The target is a DNA-binding protein from Coriobacteriia.

Target sequence: MNLFTSDSYRLLCLLANLQTDTLDGKRVRESQQEIAELFHVSKGKLNPLMQSLVASGCIRKYRARSGYTVTDLGARVVEHIAQLEALAHASTESES

Starting minibinder sequence: SARLLRRLNKFFEEFLPEAKAIERKALEERAEEEGLTEEDIEAAVARSERFNRNLYREFVRAVL

Here is the predicted structure of the unmutated complex.
Amino acid sequence: MNLFTSDSYRLLCLLANLQTDTLDGKRVRESQQEIAELFHVSKGKLNPLMQSLVASGCIRKYRARSGYTVTDLGARVVEHIAQLEALAHASTESES
Amino acid sequence: SARLLRRLNKFFEEFLPEAKAIERKALEERAEEEGLTEEDIEAAVARSERFNRNLYREFVRAVL
Repeated sequence: MNLFTSDSYRLLCLLANLQTDTLDGKRVRESQQEIAELFHVSKGKLNPLMQSLVASGCIRKYRARSGYTVTDLGARVVEHIAQLEALAHASTESES
Repeated sequence: SARLLRRLNKFFEEFLPEAKAIERKALEERAEEEGLTEEDIEAAVARSERFNRNLYREFVRAVL
């Protein structure tokens, strides 16, 4: 179940999961088309979500042509989302 | 429940200043290279803070 109506938070979590270490640091190696396929949206729907994450400071262009990295802030947000989801699961189990 | 809301408020109140500090530091480290003014930094910090506040708004809405 998706706890958030904004896809930006789910997308950030996907990007953090895709990110791998390279010689130049961490980067998301997947193209925007590949990310759109993994996220099950068109590339046209993906682009504004990516721009929202850039504007929030959660991702940044790794290089002019090659892709993105999840920033220190983005990583903290992902960790915090996991903590929020854990709280929601604990609450649901108590009330069930 | 009231307990869930208290835990969420504590997480929010602890997380938000930390996230704001992380973003401000990142912008300040890039400021000279990217030509960022203090106004640019404050605007970017404000956008980041709105994003994080919206995270909590959406989460609270989802768990009601």

All structures and binding effects described here come from computation, and none has been measured.

What happens when the binder takes the replacements R7->L, E23->D and F51->M in round 1?

Prediction: The modelled interaction gets much weaker than in the starting design, which remains the reference, the best design so far. In it, binder R7 rests on target L87 and binder E23 on target L73, while binder F51 lies against target Y9, L53, S56 and C58. The variant cannot be placed reliably, so its contacts are unknown, but methionine may cover that patch less well than a flat ring.

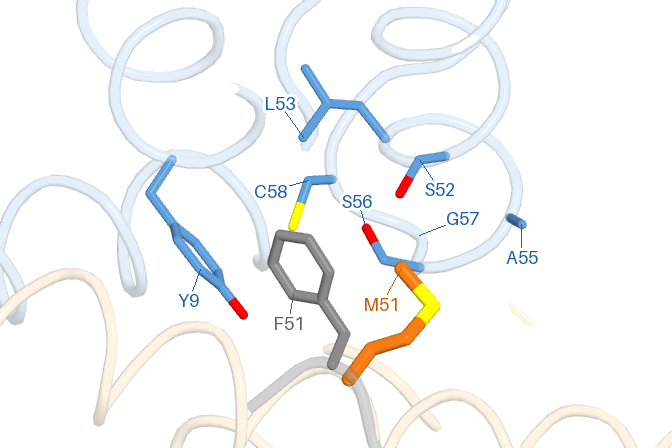
F51->M, overlaid on the earlier pose near target Y9, L53, S56 and C58, with the old side chain gray, the new one orange and target residues blue. Only one of the repeated predictions is pictured each time, with dashes for its possible hydrogen bonds; the text counts only contacts that most of the models share.

How does the binder fare with E18->K, F59->Y and A62->V in round 2?

Prediction: The set is expected to hurt badly, and no dependable pose emerges. Binder E18 normally forms a salt bridge with target R76, which lysine would probably repel. Tyrosine adds a hydroxyl where binder F59 meets target L3, F4, L84, E85 and A88, and valine adds bulk beside target L3.

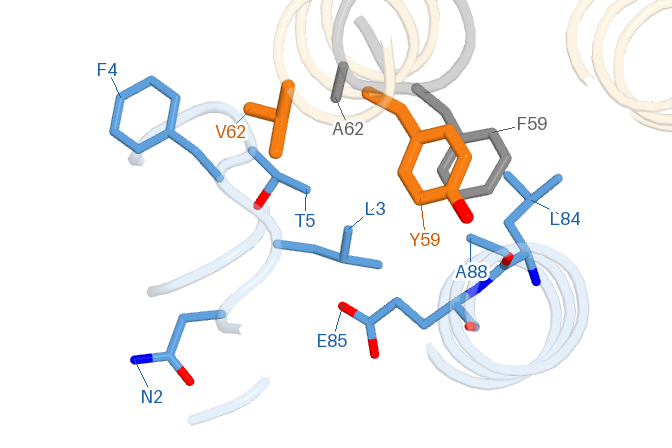
F59->Y and A62->V beside target L3, F4, L84 and E85.

What if round 3 combines E18->K with A62->R and V63->G?

Prediction: The predicted effect is strongly negative, with the binding geometry left uncertain. Besides reversing the charge opposite target R76, this puts a long, charged side chain by hydrophobic target L3. Binder V63 only grazes target A88, but glycine could loosen the binder's second helix.

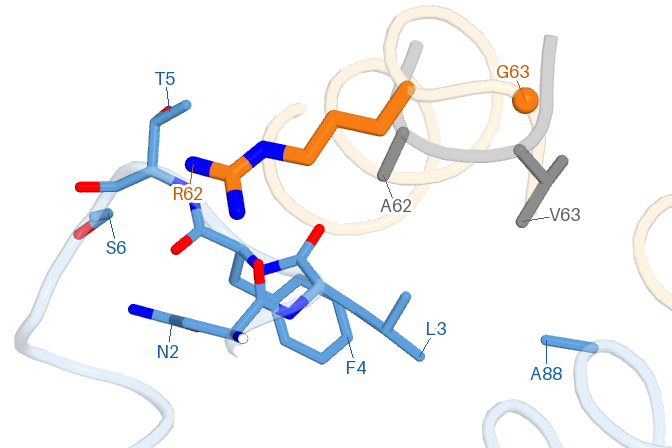
A62->R and V63->G, overlaid on the earlier pose near target L3, F4 and A88.

Where do L4->Y and F51->N lead in round 4?

Prediction: They lead to a far weaker modelled interaction, without a trustworthy pose. In the reference, binder L4 touches target S91. Asparagine at binder position 51 is small and polar, plausibly a poor partner for target L53 and C58, though the two effects cannot be separated.

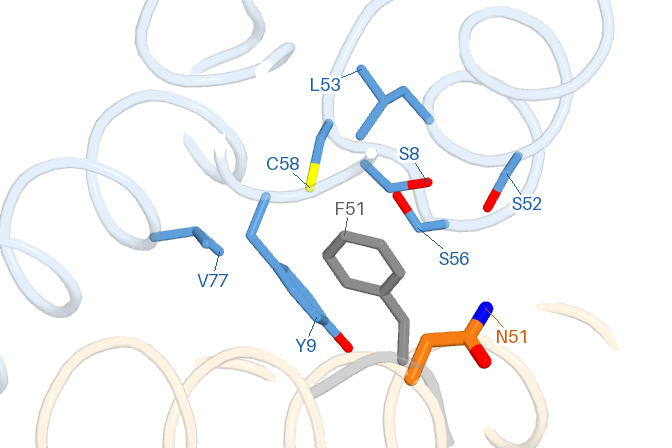
F51->N, overlaid on the earlier pose near target Y9, L53 and C58.

In round 5, what comes of F15->L, E23->D and L55->V?

Prediction: Together they are expected to hurt greatly. Binder F15 lies on target R76, V77 and H80, binder E23 on target L73, and binder L55 on target F4, Y9 and I81. All three side chains shrink and may fall short of their partners, but the new pose is too uncertain to confirm this.

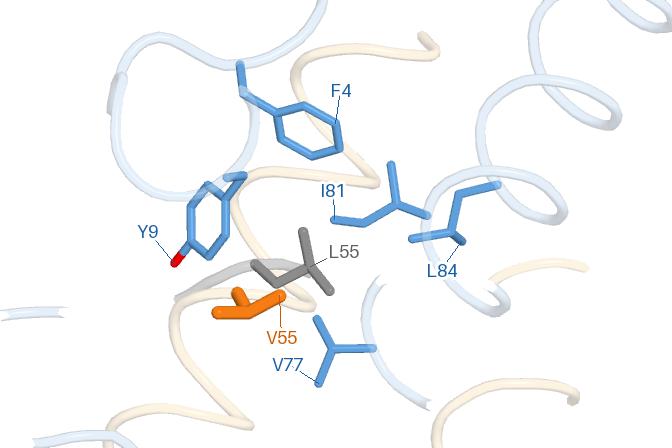
L55->V, overlaid on the earlier pose near target F4, Y9 and I81.

What do E23->A and R47->S do in round 6?

Prediction: The modelled interaction gets stronger, and both replacements enter the reference. Binder A23 keeps little of glutamate's contact with target L73. Binder S47 hydrogen-bonds to the backbone of target A55, a residue the arginine only brushes. Elsewhere, binder F51 and N54 let go of target Y9, while F51 gains target S8 and binder A62 gains target F4. The benefit may come from the new hydrogen bond, from removing a charge beside a leucine, or both.

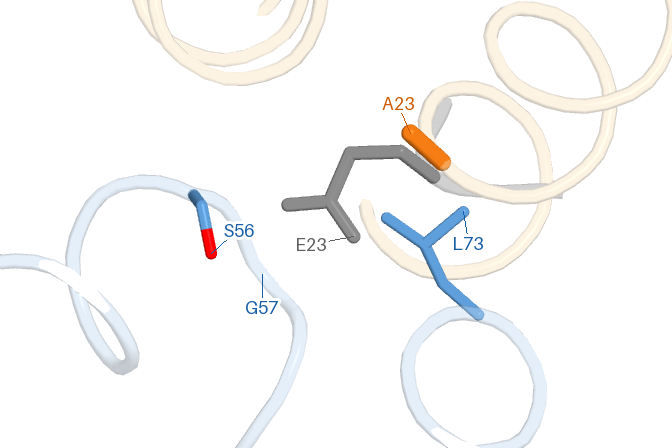
E23->A beside target S56, G57 and L73.

How does this reference respond to S47->D, F51->W and L55->F in round 7?

Prediction: The predicted effect is large and negative. The binder shifts, and its positions 47 and 51 lose steady contact, giving up the bond to target A55 and the packing on target S8, L53, S56 and C58. Binder position 55 trades target F4 and I81 for Y9. The larger side chains may not fit the earlier arrangement.

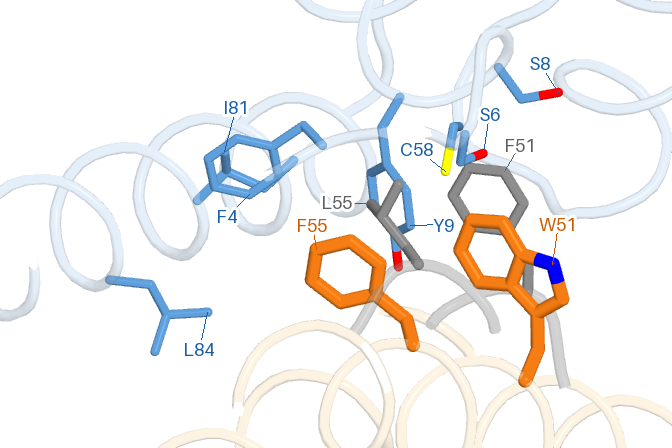
F51->W and L55->F with target F4, Y9, C58 and I81.

What follows from E34->K and F59->L in round 8?

Prediction: The modelled interaction weakens sharply, and the binder finds no convincing placement. Lysine cannot keep the salt bridge between binder E34 and target R60. Leucine offers less surface than binder F59 to target F4, L84 and E85. Either loss could matter.

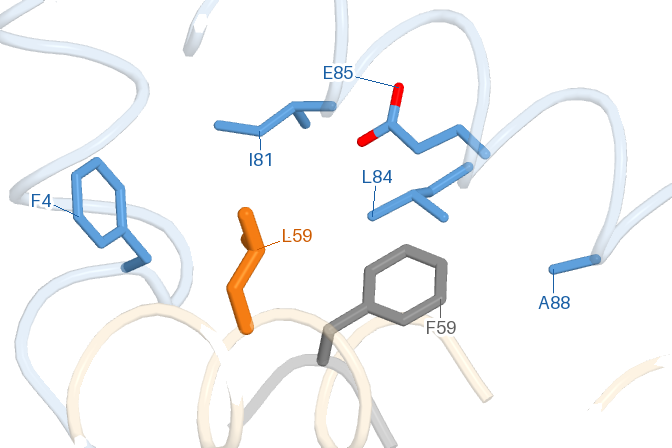
F59->L among target F4, I81, L84 and E85.

What is the effect of F11->S, A23->Y and A62->S in round 9?

Prediction: The trio is expected to help, and all three carry forward into the reference. Binder F11 lies against target H80, Q83 and L84, whereas serine hydrogen-bonds to H80. Binder Y23 reaches target S56, G57 and L73, well beyond alanine, while binder S62 keeps only a faint touch on target F4. Binder L4, L8 and F12 gain contacts with target A88, L84 and H80, respectively. Removing the ring at position 11 may let the first helix settle, but no single replacement can claim the gain.

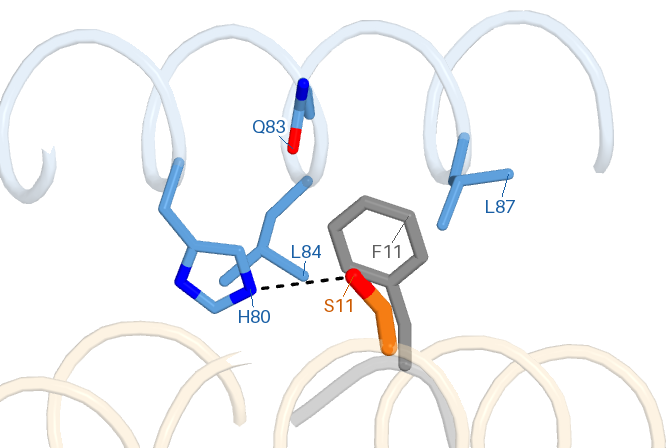
F11->S beside target H80, Q83, L84 and L87.

How do N52->W and L55->V play out in round 10?

Prediction: The predicted effect is heavily negative. Binder N52 hardly reaches target V77, whereas tryptophan meets target Y9, C58 and V77. However, binder position 55 leaves target F4 and I81 for Y9, binder F51 loses target L53 and C58, and binder S11 loses its hydrogen bond. The new packing seems to come at the cost of more valuable contacts.

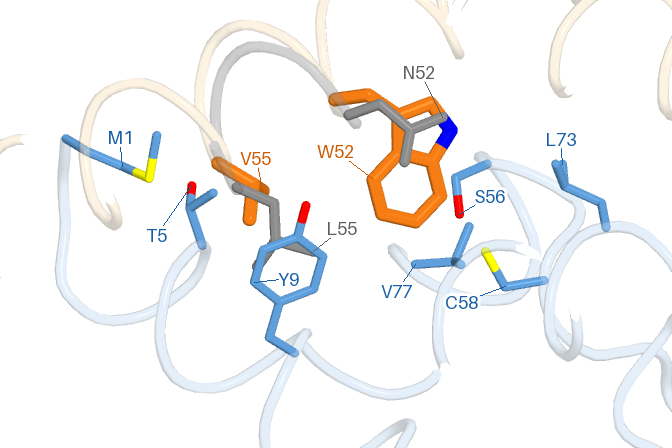
L55->V and N52->W with target Y9, C58 and V77.

What do R7->K, F51->L and Y56->F bring in round 11?

Prediction: A much weaker modelled interaction results. Binder position 7 still skims target L87, and position 56 still rests on target L84. Binder L51, though, keeps only target S56 from the ring's patch, and binder L55 again swaps target F4 and I81 for Y9. That makes F51->L the likeliest cause, although it is not tested alone.

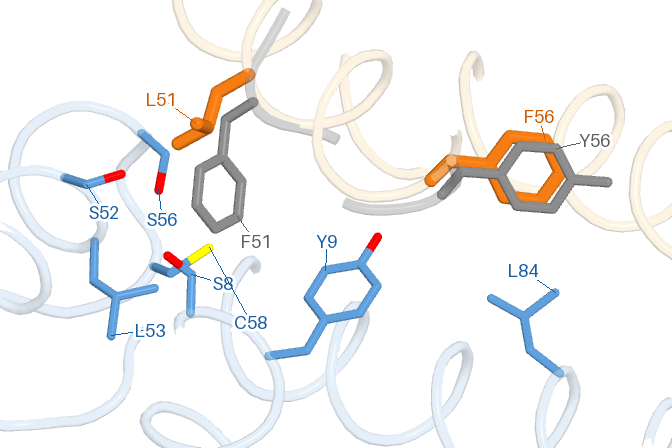
F51->L and Y56->F with target L53, S56, C58 and L84.

How does round 12, with R3->K and R30->E, compare?

Prediction: The predicted effect is about neutral, so the reference stays. Binder position 3 has no lasting contact either way. Binder R30 sits against the like charge of target R60, and glutamate turns this into a salt bridge, while binder F59 loses target I81. These changes may cancel, or the bridge may be worth little.

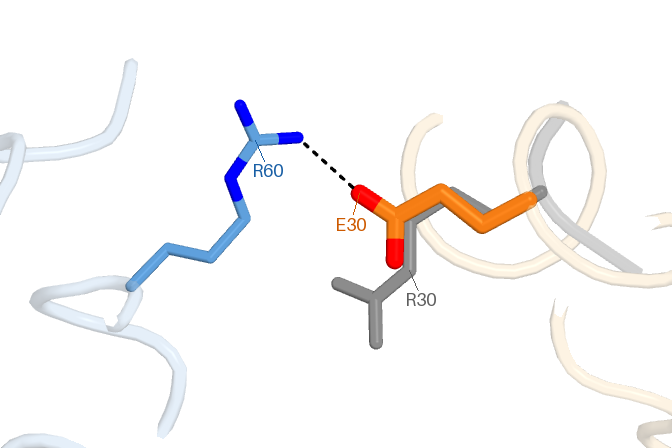
R30->E beside target R60.

What happens with F12->S and A19->I in round 13?

Prediction: This pair is expected to hurt severely. Binder I19 meets target L73 more fully than alanine, but binder S12 nearly loses the ring's contact with target H80. Packing of binder R30 on target R60 and binder L55 on target I81 also disappears. The missing ring or the added bulk may disturb how the helices sit.

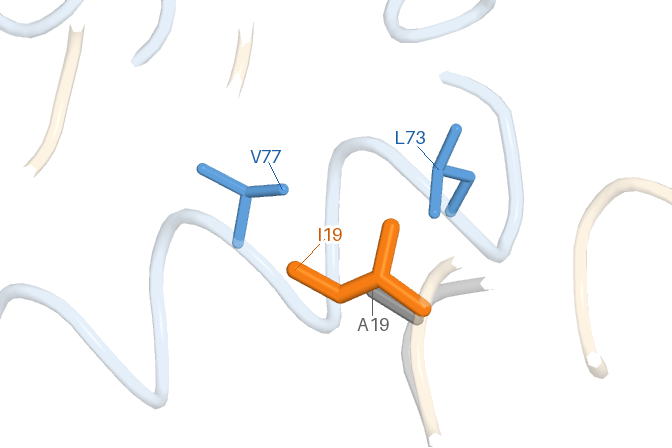
A19->I beside target L73 and V77.

Where do R3->H, S11->W and F51->Y take the binder in round 14?

Prediction: The modelled interaction gets far weaker, and the pose is unresolved. Binder R3 has no steady contact to lose. Tryptophan puts a bulky ring in place of the serine bonded to target H80, and tyrosine brings a hydroxyl toward target L53 and C58. Crowding at either site is plausible.

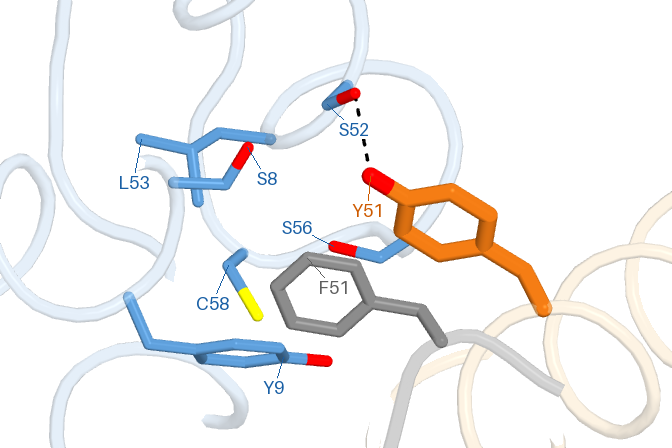
F51->Y near target S8, L53, S56 and C58.

What about L8->K and F59->Y in round 15?

Prediction: The predicted effect is again very negative, with no reliable structure to inspect. Binder L8 normally covers target L84 and L87, and binder F59 sits among target F4, I81, L84 and E85. Burying a charge or a hydroxyl against these mostly nonpolar surfaces is probably costly.

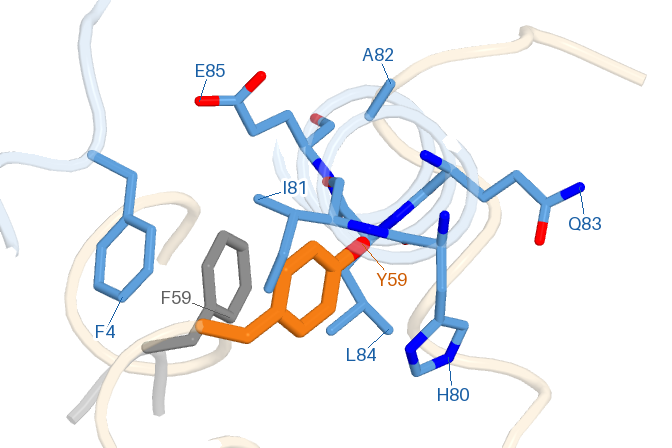
F59->Y, overlaid on the earlier pose near target F4, I81 and L84.

How do L8->F, A19->H and F59->L fare in round 16?

Prediction: They are expected to hurt. Binder F8 adds target A88 to L84 and L87, and binder H19 makes fuller contact with target L73. Binder L59 keeps target F4 and L84 but drops I81 and E85, and the first helix loses some packing on target R60, D72 and R76. The losses apparently outweigh the gains.

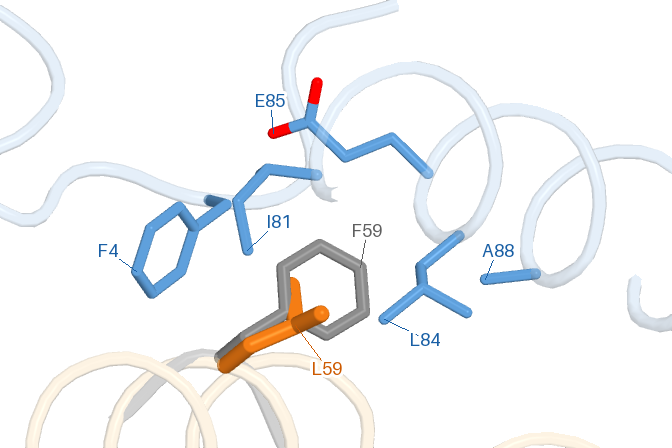
F59->L with target F4, I81, L84, E85 and A88.

What results from F15->Y and I22->P in round 17?

Prediction: The modelled interaction is essentially unchanged, and the reference is kept. Binder Y15 retains target R76 and H80 but not V77. Binder P22 only grazes target R76, where isoleucine covers D72, L73 and R76. Binder E18 exchanges its salt bridge with target R76 for a backbone hydrogen bond. Proline also tends to disrupt helices, and the contacts do not explain this tolerance.

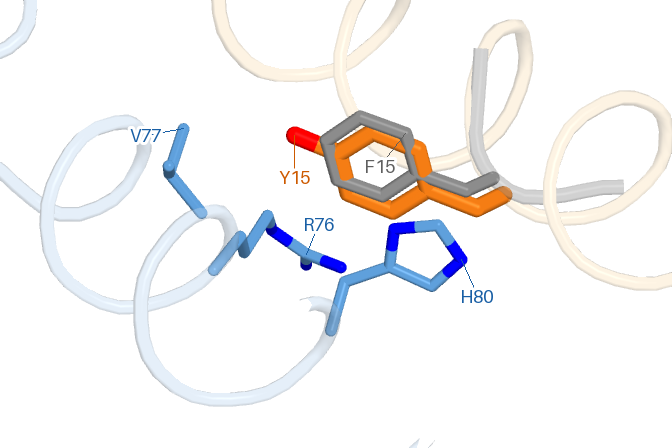
F15->Y beside target R76, V77 and H80.

What do A19->R and Y23->E do in round 18?

Prediction: The predicted effect is strongly negative, and the binder's position becomes uncertain. Both replacements put charges near hydrophobic target L73, and the ring spanning target S56, G57 and L73 is gone. Rounds 1, 5 and 6 also fit the idea that an acid suits binder position 23 poorly, though none isolates it.

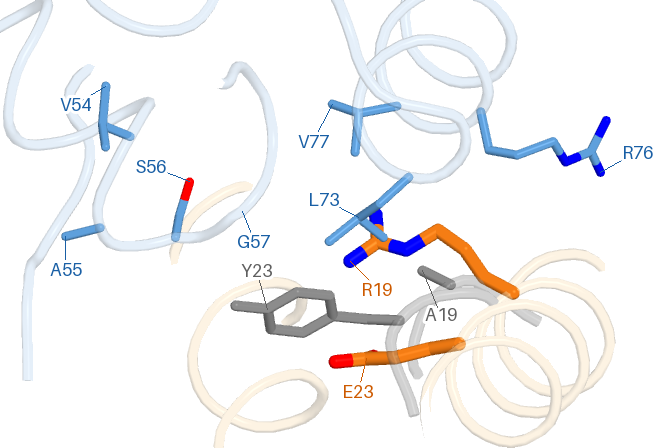
Y23->E and A19->R near target S56, G57 and L73.

The best design overall is the reference from round 9, which carries F11->S, E23->Y, R47->S and A62->S relative to the start. Its modelled interaction is much stronger than the starting one, and its interface is predicted with confidence.

Final sequence: SARLLRRLNKSFEEFLPEAKAIYRKALEERAEEEGLTEEDIEAAVASSERFNRNLYREFVRSVL

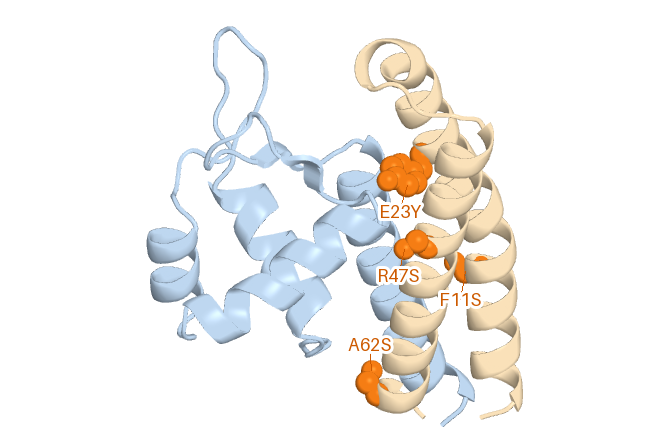
The final complex, with the target pale blue, the binder pale orange and side chains that differ from the start as orange spheres.

What does this target want from a binder? Since replacements always come in groups here, the preferences are inferred. On the binder's second helix, the predictions favor phenylalanine at 51 against target L53, S56 and C58, leucine at 55 against target F4 and I81, and phenylalanine at 59 against target F4, I81, L84 and E85. Every round that alters one of these has a negative predicted effect, whether the side chain becomes smaller, larger or more polar.

On the first helix, the predictions favor leucine at 8 for target L84 and L87, a small hydrogen-bonding residue at 11 with aromatic rings at 12 and 15 around target H80, and tyrosine at 23 over target S56, G57 and L73. Binder positions 22 and 30 appear more forgiving. The predictions argue against lysine at binder positions 18 and 34, opposite target R76 and R60, against charges at 8, 19 or 23, and against extra bulk that wins new contacts by displacing the existing hydrophobic ones.